Q: The target is a cupin domain-containing protein from a Chloroflexota bacterium: MTDQATKRMMTSREDRIASMESMSDRQSSTPQAAERVIHNPVSGERIVIRTTAAQTDGRLLVFDLSLPPGGHVPARHAHPSQEERFTVIEGHMRFRFAGKTCAVNPGESVVVPKGQPHWFGNPGPEPSLARVEVRPALRTQEFFEANETIAQAGHFLGTRLPRLSDLAAVLLEYEREVSVPIVPAAVIRRLLAPLAWFGRRRLRAR

The starting nanobody, numbered sequentially, is: QVQLVESGGGLVQPGRSLRLSCAASGYISSNNLMAWYRQAPGKQRELVASIYSGDDTDYADSVKGRFTISRDNGKNTVYLQMNSLKPEDTAVYYCNVVAYDYWGQGTQVTVSS

Structure prediction before any mutation:
Amino acid sequence: MTDQATKRMMTSREDRIASMESMSDRQSSTPQAAERVIHNPVSGERIVIRTTAAQTDGRLLVFDLSLPPGGHVPARHAHPSQEERFTVIEGHMRFRFAGKTCAVNPGESVVVPKGQPHWFGNPGPEPSLARVEVRPALRTQEFFEANETIAQAGHFLGTRLPRLSDLAAVLLEYEREVSVPIVPAAVIRRLLAPLAWFGRRRLRAR
Amino acid sequence: QVQLVESGGGLVQPGRSLRLSCAASGYISSNNLMAWYRQAPGKQRELVASIYSGDDTDYADSVKGRFTISRDNGKNTVYLQMNSLKPEDTAVYYCNVVAYDYWGQGTQVTVSS
């Protein structure tokens, strides 16, 4: 029983095992168990942080991104100062940027240069899993957590969209990490400041 | 699954050099990020250096200018050249393929004062 379970862990399911011998051999806090799970109930995105900003002195953030069939980012966006690299592990994803659309299959990677507006999704029929490497890390994890918070607040109110004031606050607070070309931070700052002020108060009260 | 085996660690005096090697048992795409991490006893594991395909490298501030990461895709091997070693560099050094979470068992580097 134990011998066969160990062999299965080592042979057929090695990618998912987080080998028990390997973990014990490393001895350190190589915690491949999900330390932090961020779930957006509106978009269906599920994010598991694998390597934190603290572990890399801010140079790299690594996370797993899961999308259900038909799932996608809410909007085309850019990361003004960060490069993203997506490696698809399971299923497949579709990316749109630089005027092109491409499918990314398991084992393949896509590099999104800093400042490049892009969109991605899972056309289905299977769930997709990608490992995402972001450099530098900045406050990207905190941005994901803030997005989870405002999506949950909208869901509690029976809507599939966050409140406009919450969205304005998040986009302004995290303008170094994310830019939505249709809603630039300068516009938020000049025309939506009262709404952003209220949204920031709600985020800080959490 | 690909196995990673680190080698080249040892005991050296401050100011000397070591070259670490990490050999992969199978194919690693030239587009996958390969990294060296280190962990001293009682401390958090930290990124030392990383490399994508080509000369796209990055270094922790504490090692920049002293350490050089490189890879030989034909041999499925990544290297860490460590010059001007200091006692603070004492740690277990781990090789990693970030996209698939492949890790080696580590190699000890000790810089005696």
């Amino acid at each position: 029983m134990t011998d066969q379970a160990t062999k299965r862990m080592m042979t057929s399911r090695e990618d998912r095992i987080a080998s028990m011998e390997s973990m014990s051999d490393r001895q350190s806090s190589t915690p491949q168990a999900a330390e932090r799970v961020i779930h957006n109930p509106v978009s269906g995105e599920r994010i598991v942080i694998r390597t934190t900003a603290a572990q890399t002195d801010g140079r790299l953030l690594v996370f797993d991104l899961s999308l259900p069939p038909g799932g996608h980012v809410p909007a085309r966006h850019a990361h003004p100062s960060q490069e993203e690299r997506f490696t698809v592990i399971e299923g497949h994803m579709r990316f749109r940027f630089a005027g092109k659309t491409c499918a990314v299959n398991p084992g393949e990677s896509v590099v999104v240069p800093k400042g490049q507006p892009h969109w991605f999704g899972n056309p289905g029929p299977e769930p997709s899993l990608a490992r995402v490497e972001v450099r530098p890390a900045l406050r990207t994890q905190e941005f994901f957590e803030a997005n989870e918070t405002i999506a949950q607040a909208g869901h509690f109110l029976g809507t599939r969209l966050p409140r406009l004031s919450d969205l304005a606050a998040v986009l302004l607070e995290y303008e170094r990490e994310v830019s939505v070309p249709i809603v630039p931070a300068a516009v938020i700052r000049r025309l939506l400041a009262p709404l952003a002020w209220f949204g920031r108060r709600r985020l800080r009260a959490r | 699954q690909v196995q990673l085996v680190e080698s080249g660690g040892g005991l050296v005096q401050p100011g000397r050099s070591l070259r670490l090697s990490c050999a992969a048992s199978g194919y690693i795409s030239s587009n996958n990020l390969m990294a060296w991490y280190r962990q001293a006893p009682g401390k958090q594991r930290e990124l030392v250096a990383s490399i994508y395909s080509g000369d796209d490298t990055d270094y922790a501030d504490s090692v920049k200018g002293r350490f050089t990461i490189s890879r030989d895709n034909g041999k499925n091997t990544v290297y860490l050249q460590m010059n001007s070693l200091k006692p603070e560099d004492t740690a277990v050094y781990y090789c990693n393929v970030v996209a698939y979470d492949y890790w080696g068992q580590g190699t000890q580097v000790t810089v005696s004062s």

A: All structures and binding outcomes here are computed predictions, with no measurements behind them.

Q: The first candidate has histidine in place of Leu33 in CDR1 and asparagine in place of Val98 in CDR3. Leu33 rests on target Leu60, while Val98 touches target Val62 and Glu133 and makes a backbone hydrogen bond to Arg131. What is the consequence for binding?

A: Predicted binding is reduced, and no reliable pose emerges. Polar side chains may suit these hydrophobic contacts poorly, though neither change can be blamed alone. The starting design remains the template.

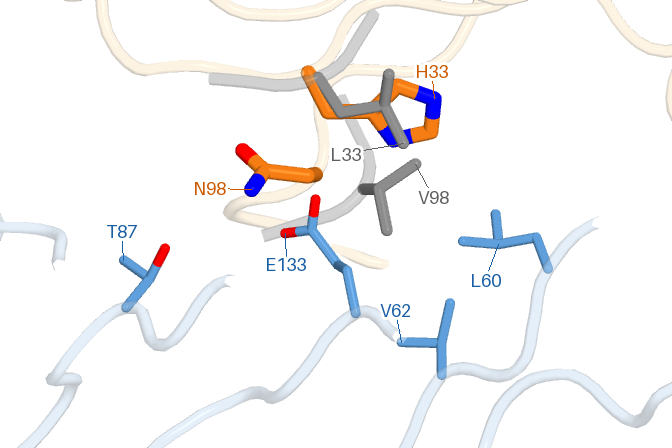
Histidine in place of Leu33 and asparagine in place of Val98, with old side chains gray, new ones orange, and target Leu60, Val62, Thr87 and Glu133 blue. Each close-up shows one of several predicted models, with close polar atoms joined by dashes; the text goes by what most predictions agree on, which may be fewer bonds.

Q: Take asparagine in place of Leu33, glutamate in place of Asp58, serine in place of Ala99 and asparagine in place of Asp101. On the target, the old residues respectively touch Leu60, form a salt bridge with Arg59, sit against Thr87 and graze Arg131. Is this an improvement?

A: No, a predicted regression, with an uncertain placement. Disturbing several contacts at once may be the cause.

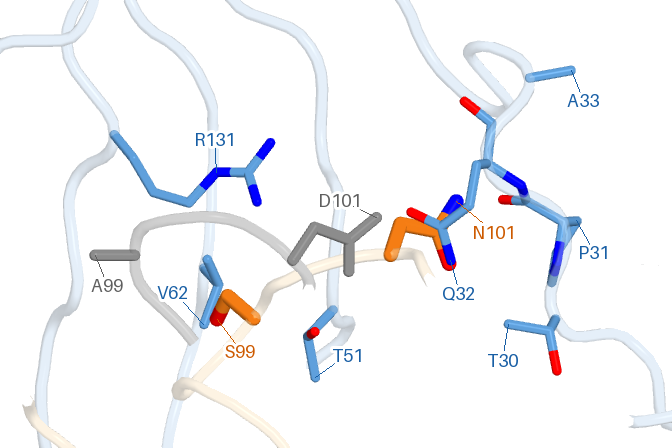
Serine in place of Ala99 and asparagine in place of Asp101, overlaid on the template's pose near target Val62 and Arg131.

Q: In CDR2, Asp58 pairs with target Arg59, and Tyr59 makes a backbone hydrogen bond to it. Is asparagine in place of Asp58, with histidine in place of Tyr59, worth synthesizing for tighter binding?

A: No, it is predicted to bind worse. The pose is unresolved, but neutral asparagine cannot keep the salt bridge, which may contribute.

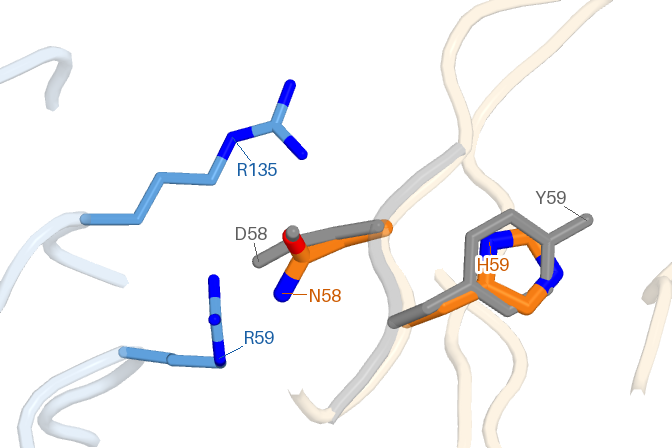
Asparagine in place of Asp58 and histidine in place of Tyr59, overlaid near target Arg59 and Arg135.

Q: Imagine only aspartate in place of Asn32, a CDR1 residue that brushes target Thr87 and Ser109. How would affinity compare?

A: Predicted affinity is lower than the template's, with no dependable pose. A charge beside these neutral residues might lose water without gaining a partner.

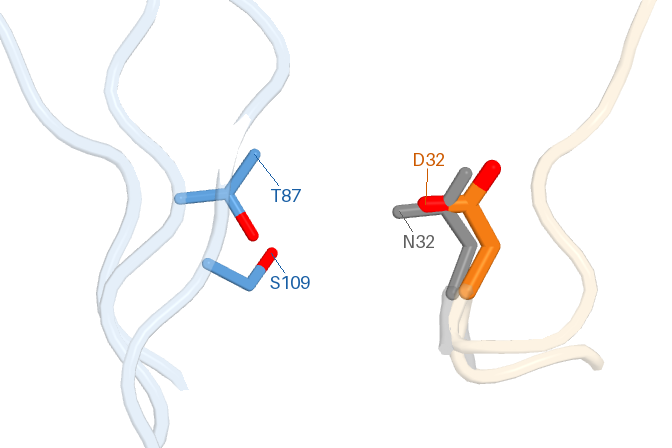
Aspartate in place of Asn32, overlaid near target Thr87 and Ser109.

Q: Is alanine in place of Leu33, the residue against target Leu60, worse than the template?

A: Yes, it is predicted to be worse, and its placement is unclear. A methyl group probably cannot cover Leu60 as leucine does.

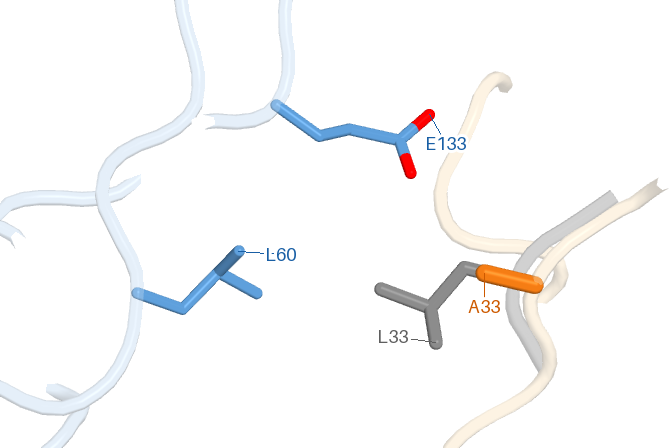
Alanine in place of Leu33, overlaid near target Leu60 and Glu133.

Q: Consider glutamate in place of Asp58, aspartate in place of Tyr59, glutamine in place of Ala99 and valine in place of Tyr100. The first two positions hold target Arg59, and the others touch target Thr87 and Ile89. What happens to binding?

A: It is reduced in the prediction, which settles on no clear pose. Glutamine may crowd Thr87 and valine may fall short of Ile89, but the effects cannot be separated.

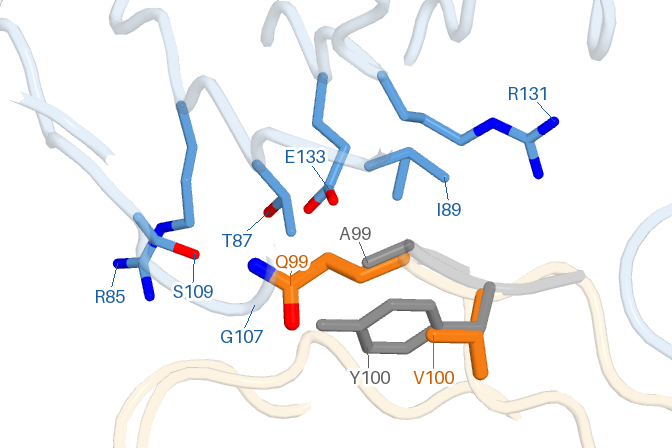
Glutamine in place of Ala99 and valine in place of Tyr100, overlaid near target Thr87 and Ile89.

Q: Do tryptophan in place of Asn32, which skims target Thr87 and Ser109, and tyrosine in place of Leu33, which meets target Leu60, improve binding?

A: No, the prediction is a regression, without a trustworthy pose. Two adjacent aromatics may be too bulky here.

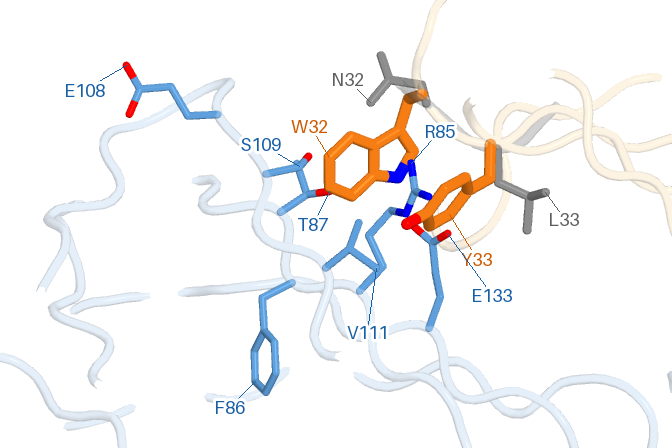
Tryptophan in place of Asn32 and tyrosine in place of Leu33, overlaid near target Arg85, Thr87, Ser109 and Glu133.

Q: Is alanine in place of Leu33, with glutamate in place of Asp101, worth making? The leucine covers target Leu60, and the aspartate just reaches target Arg131.

A: No, it is expected to bind worse, and its pose is uncertain. The longer acid apparently does not make up for the missing leucine.

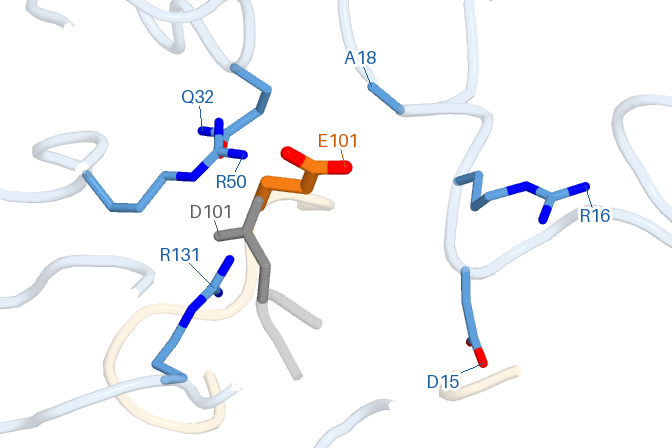
Glutamate in place of Asp101, overlaid near target Arg16, Arg50 and Arg131.

Q: Imagine histidine in place of Tyr27, leucine in place of Asn32, alanine in place of Leu33 and tyrosine in place of Ser50. Tyr27 in CDR1 and Ser50 in CDR2 have no lasting contacts, Asn32 grazes target Thr87 and Ser109, and Leu33 meets target Leu60. How would affinity compare?

A: Predicted affinity is higher, and this becomes the template. The pose shifts, with Tyr50 lying against target Leu60 and Arg135 and framework Tyr37 reaching target Thr51. Ala33 brushes target Glu133, Leu32 keeps the same light contacts, and His27 has no steady partner. The new ring plausibly takes over Leu60 from the lost leucine, although the four changes share the result.

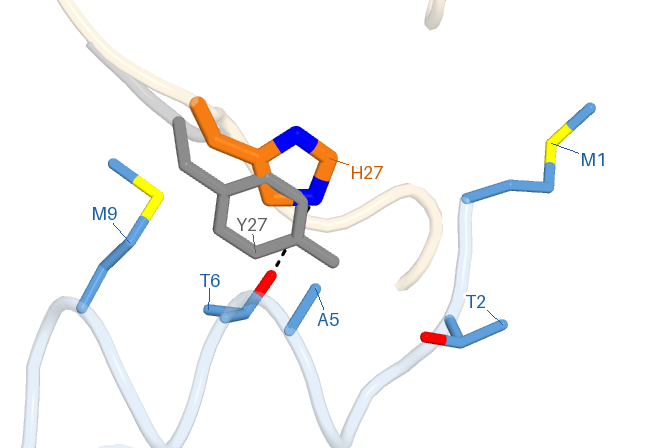
Histidine in place of Tyr27, with the old binder overlaid on the new pose, near target Met1, Ala5 and Met9.

Q: Neither His27 nor Ser30 in CDR1 steadily touches the target. Is aspartate in place of His27, with isoleucine in place of Ser30, worse than the new template?

A: Yes, far worse in the prediction, with no reliable pose. The contacts do not explain why.

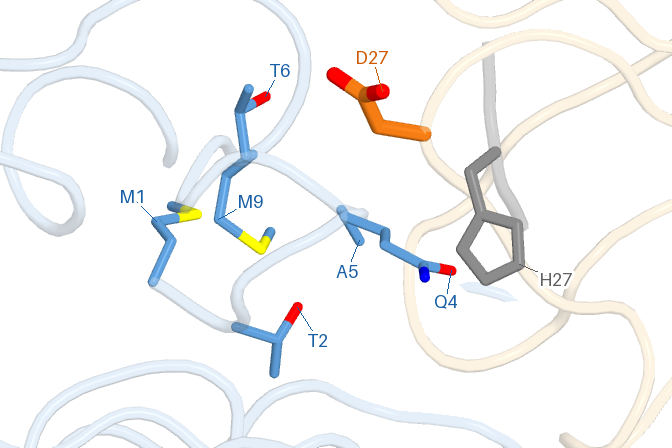
Aspartate in place of His27, near target Met1, Ala5 and Met9.

Q: Tyr100 in CDR3 now lies against target Met10, Thr87 and Ile89. What does phenylalanine in place of Tyr100 do?

A: It greatly reduces predicted binding and leaves the placement unclear. Only the hydroxyl is removed, so it seems to matter, though no identified hydrogen bond accounts for that.

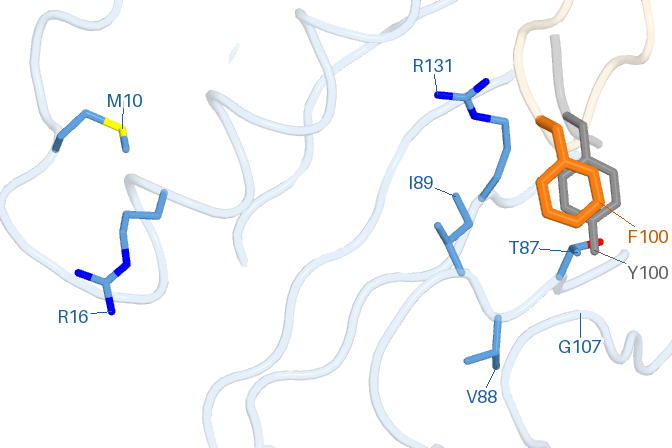
Phenylalanine in place of Tyr100, near target Met10, Thr87 and Ile89.

Q: Is aspartate in place of Asn31, with serine in place of Tyr102, an improvement? Asn31 in CDR1 makes a backbone hydrogen bond to target Arg85, and Tyr102 in CDR3 has no regular contact.

A: Yes, a predicted improvement, and both changes join the template. Asp31 keeps the backbone bond, and Ser102 stays unengaged. As the pose shifts, binder Leu47 meets target Arg59, while target Arg131 gains a backbone hydrogen bond from Tyr100 and contact with Asp101. A negative charge near Arg85 may help, but the serine could contribute too.

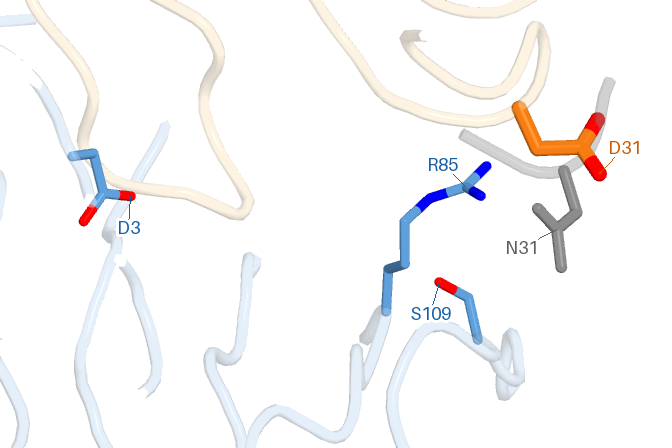
Aspartate in place of Asn31, near target Asp3, Arg85 and Ser109.

Q: Binder Tyr50 rests on target Leu60 and Arg135 and now hydrogen-bonds to that arginine. Is serine in place of Tyr50 worth synthesizing?

A: No, it is predicted to bind far worse, with no settled pose. This single reversal suggests that the template depends on the tyrosine, probably because serine is too short to reach either partner.

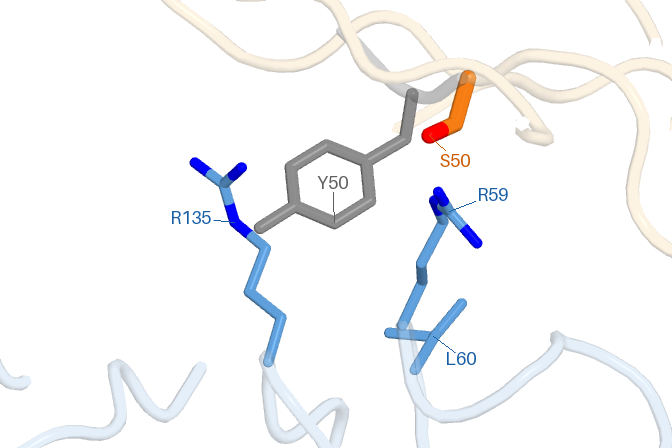
Serine in place of Tyr50, near target Arg59, Leu60 and Arg135.

Q: Picture valine in place of Leu32, serine in place of Ala33, phenylalanine in place of Tyr59 and threonine in place of Asp101. On the target, the old residues respectively skim Thr87 and Ser109, graze Glu133, make a backbone bond to Arg59 and lean on Arg131. How would affinity compare?

A: Computed affinity is much lower, and the pose is doubtful. Losing the acid beside Arg131 is one possible cause among several.

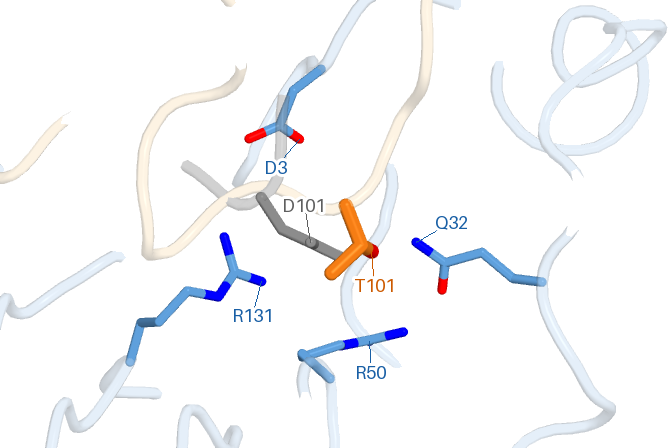
Threonine in place of Asp101, overlaid near target Arg50 and Arg131.

Q: Tyr52 in CDR2 touches target Arg85, Glu133 and Arg135, and hydrogen-bonds to the glutamate. Is methionine in place of Tyr52 worse than the template?

A: Yes, predicted binding is far worse, without a credible placement. Methionine has neither a hydroxyl for the glutamate nor a flat ring for the arginines, which likely explains the loss.

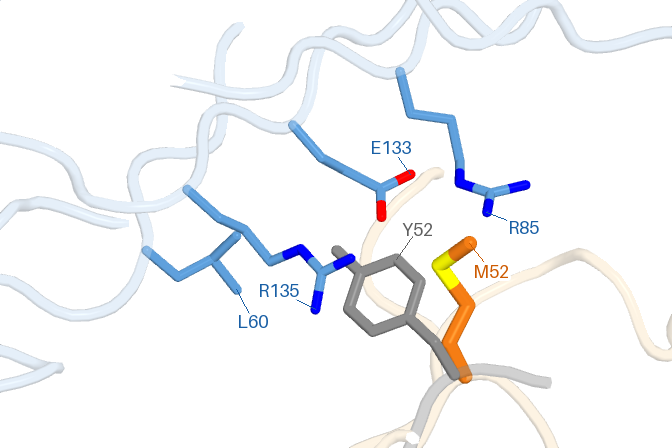
Methionine in place of Tyr52, overlaid near target Arg85, Glu133 and Arg135.

Q: Consider tyrosine in place of His27, asparagine in place of Asp31, leucine in place of Ala33 and serine in place of Tyr50. His27 has no steady partner, Asp31 bonds to target Arg85, Ala33 brushes target Glu133, and Tyr50 engages target Leu60 and Arg135. What is the consequence?

A: Predicted binding is sharply reduced, with no clear pose. Restoring Leu33 apparently cannot offset losing Tyr50, at least alongside the other two reversals.

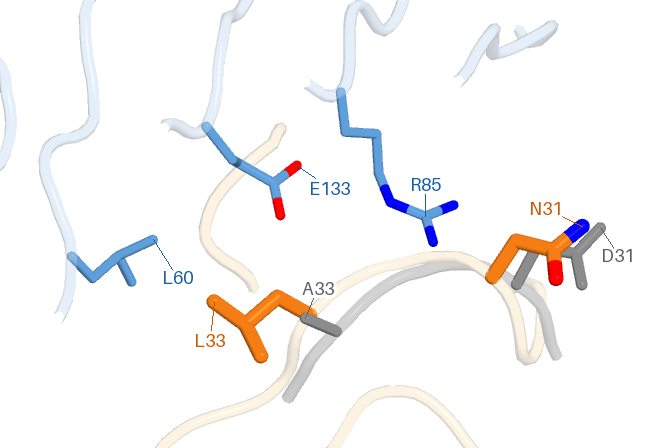
Asparagine in place of Asp31 and leucine in place of Ala33, overlaid near target Leu60, Arg85 and Glu133.

Q: Gly54 in CDR2 has no persistent target contact. Is alanine in place of Gly54 an improvement?

A: Yes, a predicted improvement, and it is kept. The pose shifts, but Ala54 has no steady partner either, so its contacts offer no explanation. Alanine may restrain the loop in a useful shape.

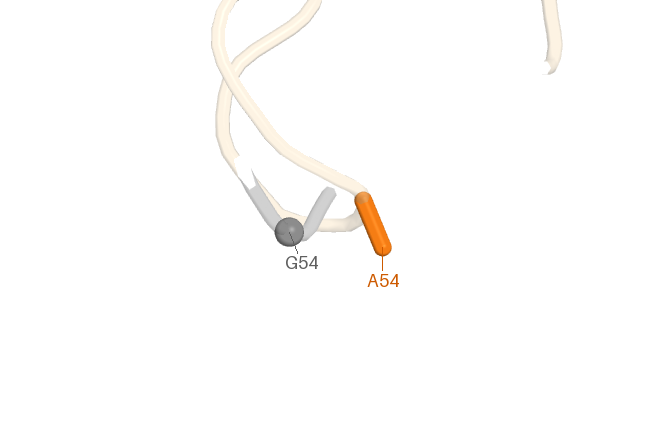
Alanine in place of Gly54, with the old binder overlaid on the new pose and no target residue close enough to draw.

Q: Which design is best overall?

A: The one with Ala54, which is predicted to bind far better than the start. It also carries His27, Asp31, Leu32, Ala33, Tyr50 and Ser102, and its modelled interface is confident: QVQLVESGGGLVQPGRSLRLSCAASGHISSDLAMAWYRQAPGKQRELVAYIYSADDTDYADSVKGRFTISRDNGKNTVYLQMNSLKPEDTAVYYCNVVAYDSWGQGTQVTVSS

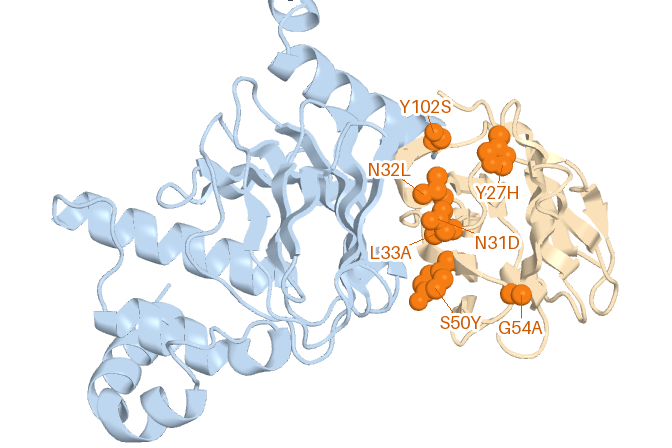
The final complex, with the target pale blue, the binder pale orange and side chains that differ from the start as orange spheres.

Q: What does this target want from a binder?

A: The predictions favor tyrosines at binder positions 50 and 52, the first covering target Leu60 and Arg135, the second touching Arg135 and hydrogen-bonding to Glu133. They also favor acids facing the target's arginines, with Asp31, Asp56 and Asp58 forming salt bridges to Arg85, Arg135 and Arg59 respectively.

In CDR3, small nonpolar Val98 and Ala99 fit against target Val62 and Thr87, while backbone bonds and Asp101 engage target Arg131. Framework Tyr37, Gln44 and Leu47 add contacts around target Thr51, Gln55 and Thr56, though no candidate varies them. Position 54 fares better with alanine than glycine.

The predictions argue against serine at binder position 50, methionine at 52, phenylalanine at 100 and aspartate at 32. They also discourage leaving target Leu60 uncovered: alanine at binder position 33 is favored only in designs that carry Tyr50.